Researcher: The nanobody covers a largely helical surface, with adjoining loops, on an Rrf2 family transcriptional regulator from Armatimonadota.

The target sequence is MISSRGKYATRALLHLAQREGQAPVSIQEISERQVIPLKFLEQILLTLKQAGFVTSRKGPGGGYQLAKSATKISLGEVVRVFEGPLALVSCASVTRFGECGCPHPEVCGLREVWIEARHALAQVLDLTTFADIVQRQSHLEAGHHAIHDFSI

The starting nanobody, numbered sequentially along its chain, is QVQLQESGGGLVQAGGSLRLSCAASGNTSSISIMGWYRQAPGKEREFVAGIANLGVANYADSVKGRFTISRDNAKNTVYLQMNSLKPEDTAVYYCAVAPEGVNIFGGDLPYWGQGTQVTVSS

Backbone model:
Amino acid sequence: MISSRGKYATRALLHLAQREGQAPVSIQEISERQVIPLKFLEQILLTLKQAGFVTSRKGPGGGYQLAKSATKISLGEVVRVFEGPLALVSCASVTRFGECGCPHPEVCGLREVWIEARHALAQVLDLTTFADIVQRQSHLEAGHHAIHDFSI
Amino acid sequence: QVQLQESGGGLVQAGGSLRLSCAASGNTSSISIMGWYRQAPGKEREFVAGIANLGVANYADSVKGRFTISRDNAKNTVYLQMNSLKPEDTAVYYCAVAPEGVNIFGGDLPYWGQGTQVTVSS
Repeated sequence: MISSRGKYATRALLHLAQREGQAPVSIQEISERQVIPLKFLEQILLTLKQAGFVTSRKGPGGGYQLAKSATKISLGEVVRVFEGPLALVSCASVTRFGECGCPHPEVCGLREVWIEARHALAQVLDLTTFADIVQRQSHLEAGHHAIHDFSI
Repeated sequence: QVQLQESGGGLVQAGGSLRLSCAASGNTSSISIMGWYRQAPGKEREFVAGIANLGVANYADSVKGRFTISRDNAKNTVYLQMNSLKPEDTAVYYCAVAPEGVNIFGGDLPYWGQGTQVTVSS
């Protein structure tokens, strides 16, 4: 399952994707808007920078921004940076095999099902860009806003 | 060690349709995503559409609603049905495939076809 660190990382990067083309975003703004503890956010942004997803600029007017277009950053690659291989159990990893504690791993039907489940997860994550996520969120916000305007 | 063979390109009038095919052969067991990319004269190669082996697909905004990607896993073949073609769709179309974990949107994939020309006349 995805950790709190992984969830915070995807939320931070989504915030930057929403601000793409604008001035760099302060760590304070990301922490407040995305409800991410500042201590964790500092480490997350360092990891995102080291992985090539964000850049930073020091000084007044500085902050963080995407290092490349949101259309070229997949959710799957970001999740793998923070969580490692997308395996539900160690014996079902595509990129790193682990020993199964099962009696008969070579004929394990359960392992086969875990591999299929992992493939489905990977396909959704790897075929989704942060630009796609921004678009989905904008669509949801327009629907929510329309409901509230109707109530007034 | 994957070989890709594209077909289906050609000349068509605006508003027309074409169907591209790309068959993969060789060591195909590692293929997770198959996709189509295009390069117009003087432009960078761009993502058009991609599809994973369970059918999850993604499309560039410029082709959504007009193009449909599909794949036949038994034949290791990916298709691109291109409808309502416009002159701006004129490009060399490339098939590409990648194992899991490769970012398919950046264009740095390990296996590419030779390309097939699609020309849409006004």

What holds them together?

Modeller: Every structure and outcome here is computed, not measured. The binder's CDR2 lies along target A120, Q123, V124 and L127 and reaches D132. CDR1 touches L127, while CDR3 spans target K72 to R80, R118 and T129.

Researcher: Binder A52 rests on target Q123, and F105 on S74, L127 and T129. Will A to L at position 52 with F to W at 105 let the binder engage more strongly?

Modeller: No, far less strongly in the prediction, with no reliable binding pose. Both side chains grow, so crowding is plausible, though either could be responsible.

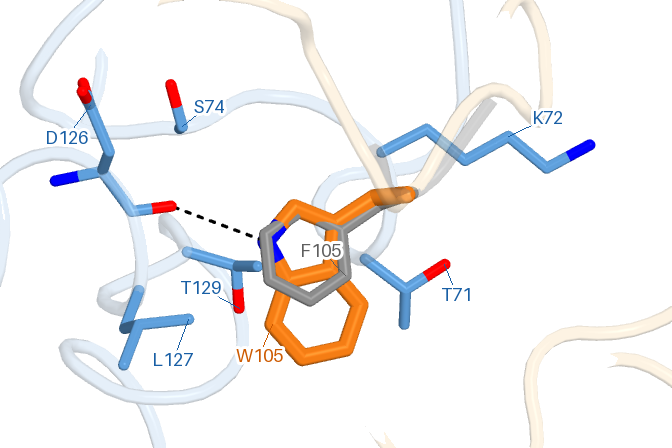
F to W at 105 near target S74, L127 and T129, with the old side chain gray, the new one orange and target residues blue. The close-ups each come from a single predicted structure, whose polar contacts are dashed; the text follows the consensus of the predictions, so the two can differ.

Researcher: Binder L54 lies against target A120 and Q123, and its backbone hydrogen-bonds to Q123. Is L to S at 54, with A to T at 52 beside Q123, a downgrade?

Modeller: Yes, a large predicted downgrade, and the binder's placement is uncertain. Serine offers less nonpolar surface, while threonine adds a branch where space may be tight.

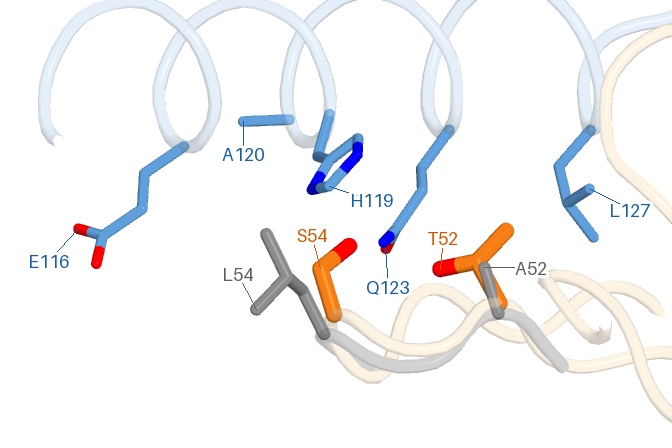
L to S at 54 and A to T at 52, laid onto the earlier pose near target A120 and Q123.

Researcher: Binder G101 only grazes target R80 and D126. Is G to S at 101 tolerated without loss of affinity?

Modeller: No, predicted affinity falls, and no dependable pose emerges. Such faint contacts explain little, but CDR3 may need a backbone shape that glycine adopts easily.

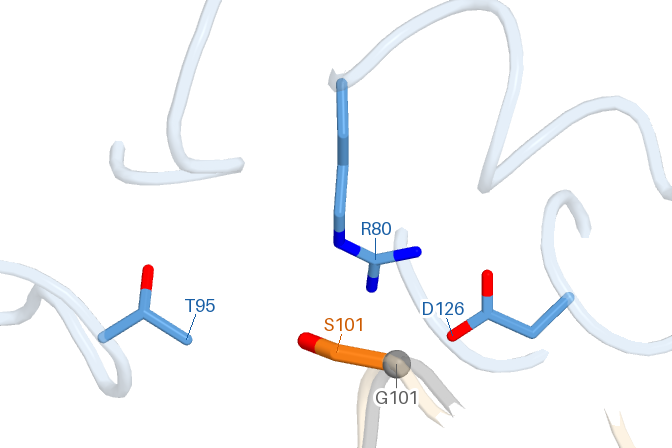
G to S at 101 near target R80 and D126.

Researcher: Will F to N at 105, replacing the ring on target S74, L127 and T129, strengthen engagement?

Modeller: No, modelled binding is much weaker, without a settled pose. This mutation stands alone, and a small polar amide probably cannot replace the ring's broad packing.

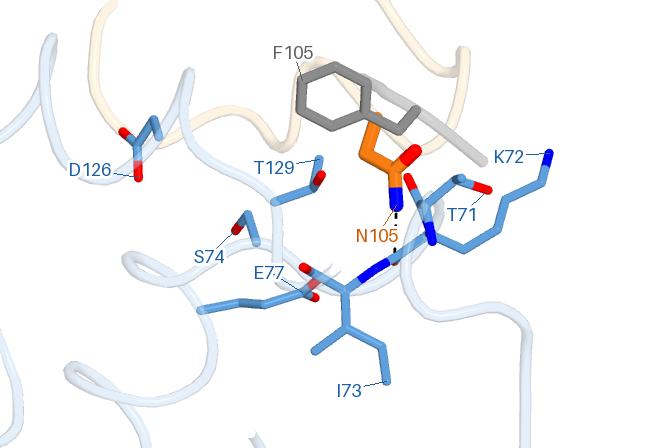
F to N at 105 near target S74 and T129.

Researcher: Binder S32 has no lasting target contact, and N53 hydrogen-bonds to Q123. Are S to Y at 32 and N to D at 53 together a downgrade?

Modeller: No, a predicted upgrade, and this becomes the running best. Y32 lies against target H119, Q123 and D126, hydrogen-bonding to D126 and the backbone of A122 and Q123. D53 bonds to both H119 and Q123 and touches H119. These additions probably outweigh the lost packing of binder E100 on A122 and I104 on L127, though the mutations share the credit.

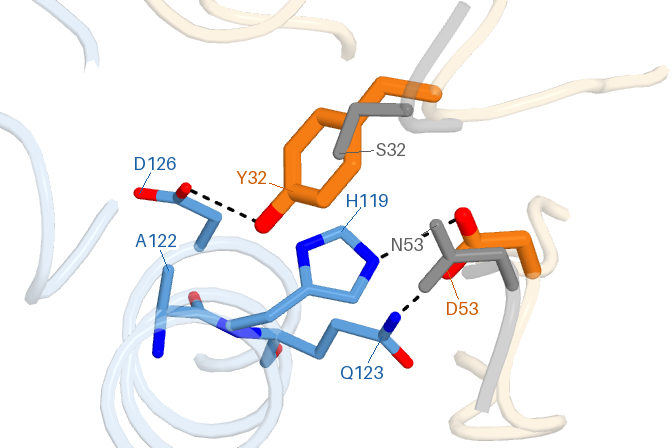
S to Y at 32 and N to D at 53 beside target H119, A122, Q123 and D126.

Researcher: Binder V56 now touches target Q123 and L127. Is V to R at 56 tolerated?

Modeller: Yes, and predicted affinity even improves, so R56 joins Y32 and D53 in the running best. It contacts V124 as well as Q123 and L127. Its long aliphatic stem probably covers more of the helix, enough to offset the nearby positive charge of target R136.

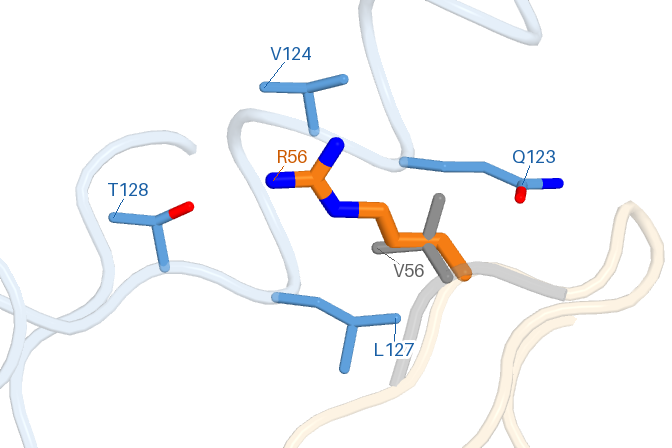
V to R at 56 against target Q123, V124 and L127.

Researcher: Take Y to W at 32, L to G at 54 and G to Q at 55. Y32 grips the target from H119 to D126, L54 covers H119, A120 and Q123, and G55 brushes Q123. Will engagement be stronger?

Modeller: No, it is predicted to be far weaker, with no trustworthy pose. Tryptophan lacks tyrosine's hydroxyl and glycine removes leucine's packing, either of which could matter.

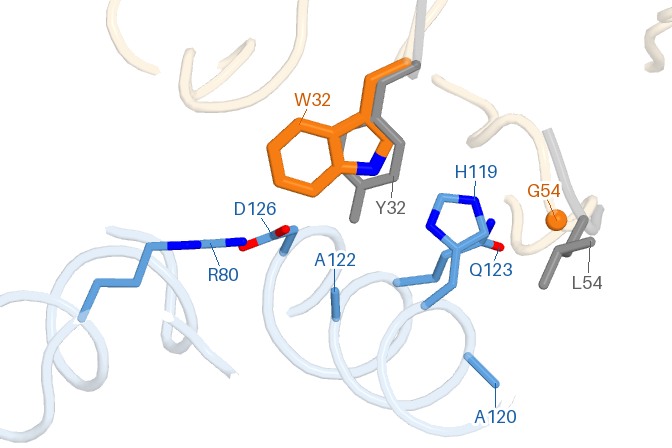
Y to W at 32 and L to G at 54, laid onto the earlier pose near target H119, Q123 and D126.

Researcher: Binder N58 bonds to target D132 and the L127 backbone, E100 forms salt bridges with R80 and R118, and F105 now also reaches K72. Is N to I at 58, E to L at 100 and F to P at 105 a downgrade?

Modeller: Yes, a severe one in the prediction, leaving the pose unresolved. Two polar partners and an aromatic ring disappear together, so the cost cannot be assigned.

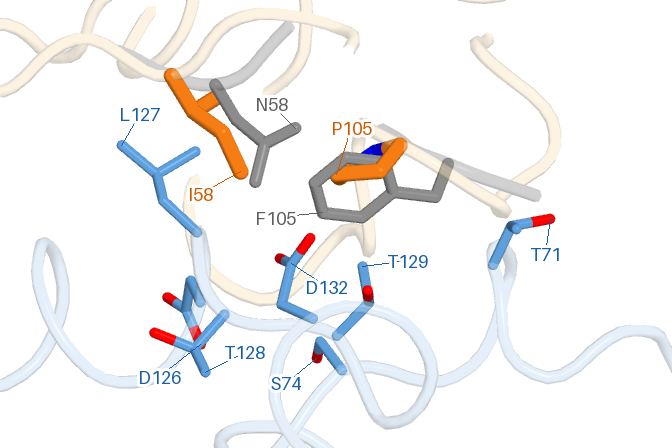
F to P at 105 and N to I at 58 near target L127, T129 and D132.

Researcher: Are Y to K at 32, I to L at 51 and F to Y at 105 tolerated? Y32 and F105 have the contacts described, while I51 hardly reaches target L127.

Modeller: No, predicted affinity is lost. K32 merely skims H119 and Q123, and L51 has no regular contact. Y105 keeps K72, L127 and T129 and bonds to the L127 backbone, but leaves S74. Binder I33 loses L127 and R56 loses Q123, while E100 regains A122. Losing Y32's network is a likely cause, so tyrosine at 105 remains an open question.

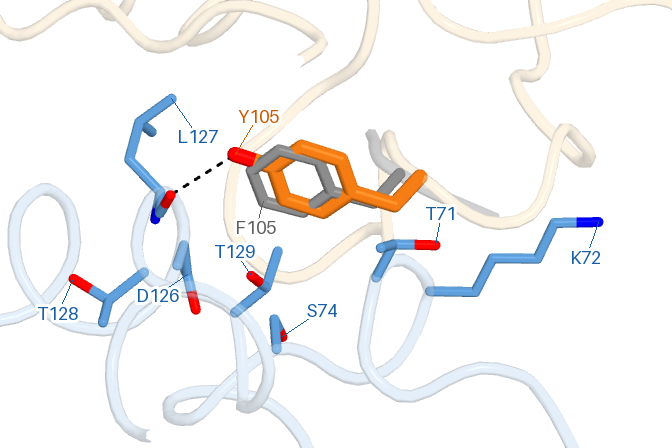
F to Y at 105 near target K72, S74, L127 and T129.

Researcher: Binder A57 grazes target L127, Y32 bonds to D126, and N58 to L127 and D132. Will Y to E at 32, A to E at 57 and N to P at 58 strengthen engagement?

Modeller: No, computed binding drops sharply. E32 makes just a hydrogen bond to H119, E57 finds no stable partner, and P58 only brushes L127. Packing shifts too: binder R56 leaves Q123 and F105 leaves S74, while E100 meets A122 and I104 meets L127. The missing bonds at 32 and 58 probably matter, and glutamate may sit poorly near the acidic D126.

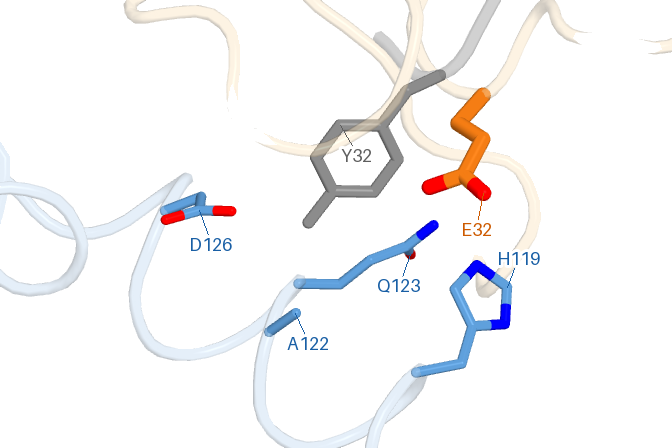
Y to E at 32 beside target H119, Q123 and D126.

Researcher: Binder L54 and R56 together cover the target helix from H119 to L127. Is L to P at 54 with R to K at 56 a downgrade?

Modeller: Yes, a large predicted downgrade, with no convincing pose. Proline restricts the backbone and lacks an amide hydrogen, which could disturb the bond to Q123. Lysine's own effect cannot be separated.

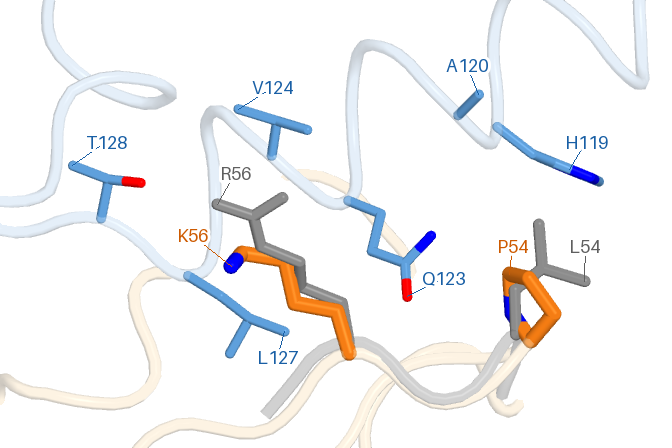
R to K at 56 and L to P at 54 near target A120, Q123, V124 and L127.

Researcher: Binder N103 bonds to target E77 and the K72 backbone, G55 skims Q123, and R56 covers Q123, V124 and L127. Are G to D at 55, R to P at 56 and N to E at 103 tolerated?

Modeller: No, much of the predicted affinity goes, and the pose is uncertain. Glutamate could repel E77, while the other mutations may distort CDR2.

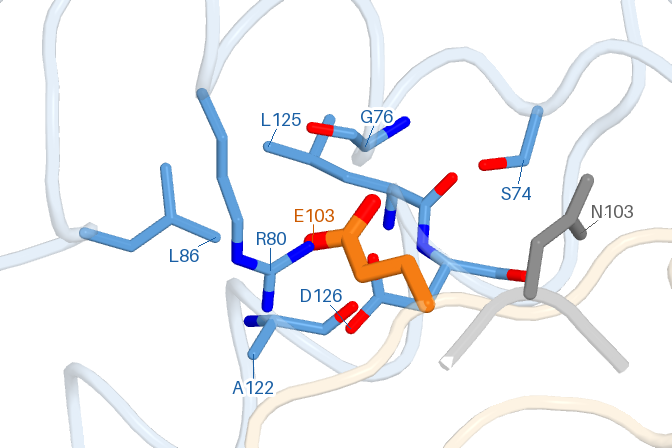
N to E at 103, laid onto the earlier pose near target S74, R80 and D126.

Researcher: Will L to N at 54, R to S at 56 and E to A at 100 strengthen engagement? The first two flank target Q123, and E100 pairs with R80 and R118.

Modeller: No, the prediction is far weaker binding and no clear placement. The variant plausibly strips packing from the helix while leaving both arginines without their partner.

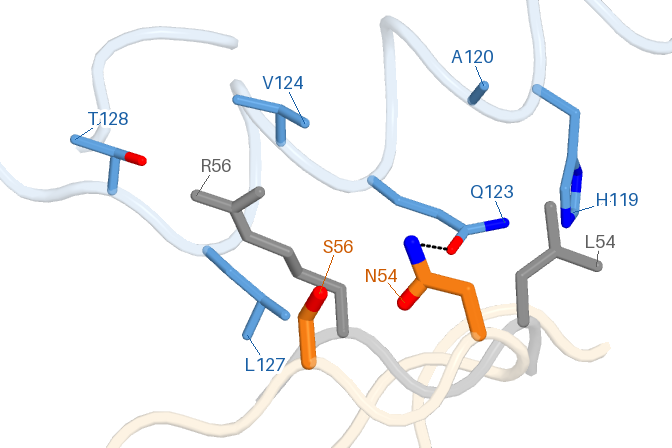
R to S at 56 and L to N at 54 near target A120, Q123, V124 and L127.

Researcher: Binder G50 lightly touches target L127, D53 bonds to H119 and Q123, and N58 to L127 and D132. Is G to W at 50, D back to N at 53 and N to H at 58 a downgrade?

Modeller: Yes, a steep predicted downgrade, without a credible pose. Tryptophan may crowd L127, and histidine may miss asparagine's bonds. This says little about N53 alone, which the starting design accommodates.

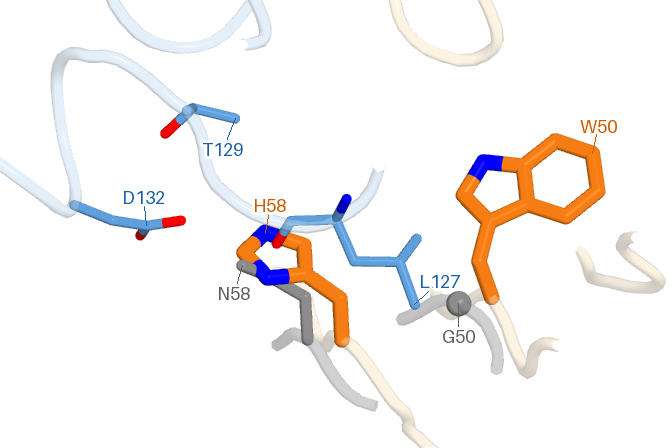
N to H at 58 and G to W at 50 near target L127, T129 and D132.

Researcher: Binder I51 makes only glancing contact with target L127. Is I to F at 51 tolerated?

Modeller: No, predicted affinity falls greatly. F51 has no consistent target contact, so the interface does not explain this. The ring may disturb the nanobody's own packing beneath CDR2.

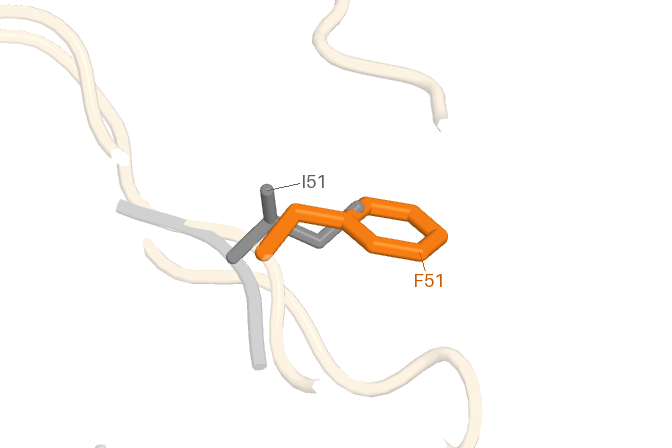
I to F at 51, with no target residue close enough to be drawn.

Researcher: Will D to E at 53, where aspartate bonds to target H119 and Q123, strengthen engagement?

Modeller: No, modelled binding weakens. E53 scarcely reaches either residue, and binder Y32 loses its packing on H119. Charge is unchanged, so the extra methylene probably puts the carboxylate out of position.

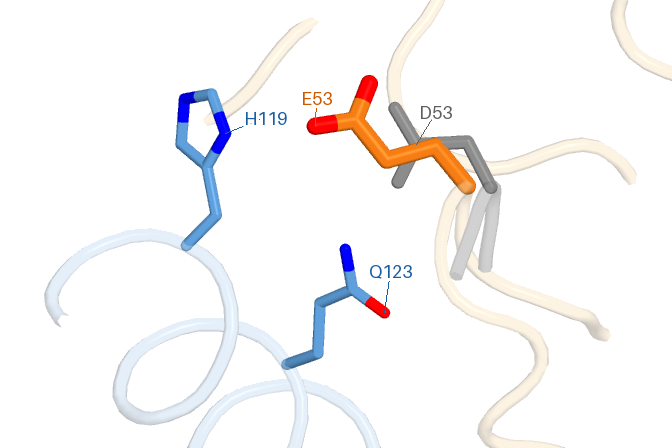
D to E at 53 beside target H119 and Q123.

Researcher: Binder S30 has no regular target contact, A52 rests on Q123, and E100 pairs with R80 and R118 but lies near the like-charged D126. Is S to G at 30, A to G at 52 and E to Y at 100 a downgrade?

Modeller: No, a predicted upgrade and the new running best. Y100 hydrogen-bonds to both arginines and lies against V94, T95, R118 and A122. G30 still makes no steady contact, and G52 brushes Q123 and L127. Binder G55 gains a backbone bond to Q123, while Y32 stops packing on it. Tyrosine plausibly adds surface and relieves repulsion from D126, and glycine may let CDR2 settle closer, but neither is isolated.

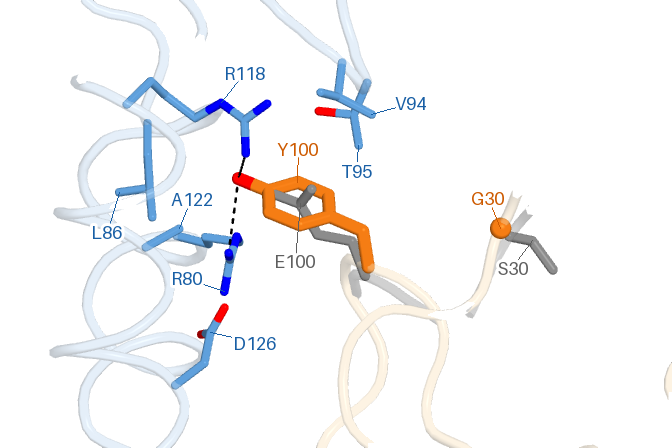
E to Y at 100 and S to G at 30, with target R80, V94, T95, R118 and A122.

Researcher: Which design is best overall?

Modeller: That variant, carrying G30, Y32, G52, D53, R56 and Y100. It is predicted to bind far better than the start, with a confidently modelled interface.

Its sequence is QVQLQESGGGLVQAGGSLRLSCAASGNTSGIYIMGWYRQAPGKEREFVAGIGDLGRANYADSVKGRFTISRDNAKNTVYLQMNSLKPEDTAVYYCAVAPYGVNIFGGDLPYWGQGTQVTVSS

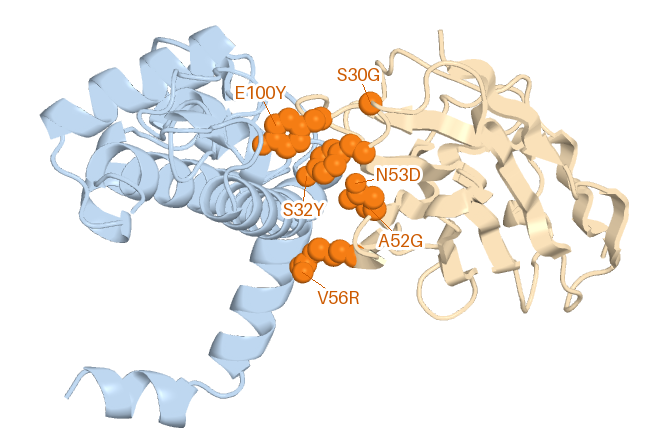
The whole final complex, target pale blue and binder pale orange, with side chains that differ from the start as orange spheres.

Researcher: What does this target want from a binder?

Modeller: The predictions favor close coverage of the target helix from R118 to L127. On the binder, that means tyrosine at 32 for packing and hydrogen bonds, a short carboxylate at 53 facing H119 and Q123, and aliphatic surface from I33, L54 and R56. Around these, they favor an amide at 58 for D132 and the L127 backbone, another at 103 for E77 and the K72 backbone, and phenylalanine at 105 over L127 and T129. At 100, the best design meets R80 and R118 with a hydrogen-bonding ring, so a salt bridge appears dispensable.

The clearest things to avoid are phenylalanine at 51, glutamate at 53, serine at 101 and asparagine at 105, each unfavorable alone. Bulk at 50 or 52, replacing Y32 or L54, and proline in the contacting loops also look risky, though that evidence comes only from combined mutations.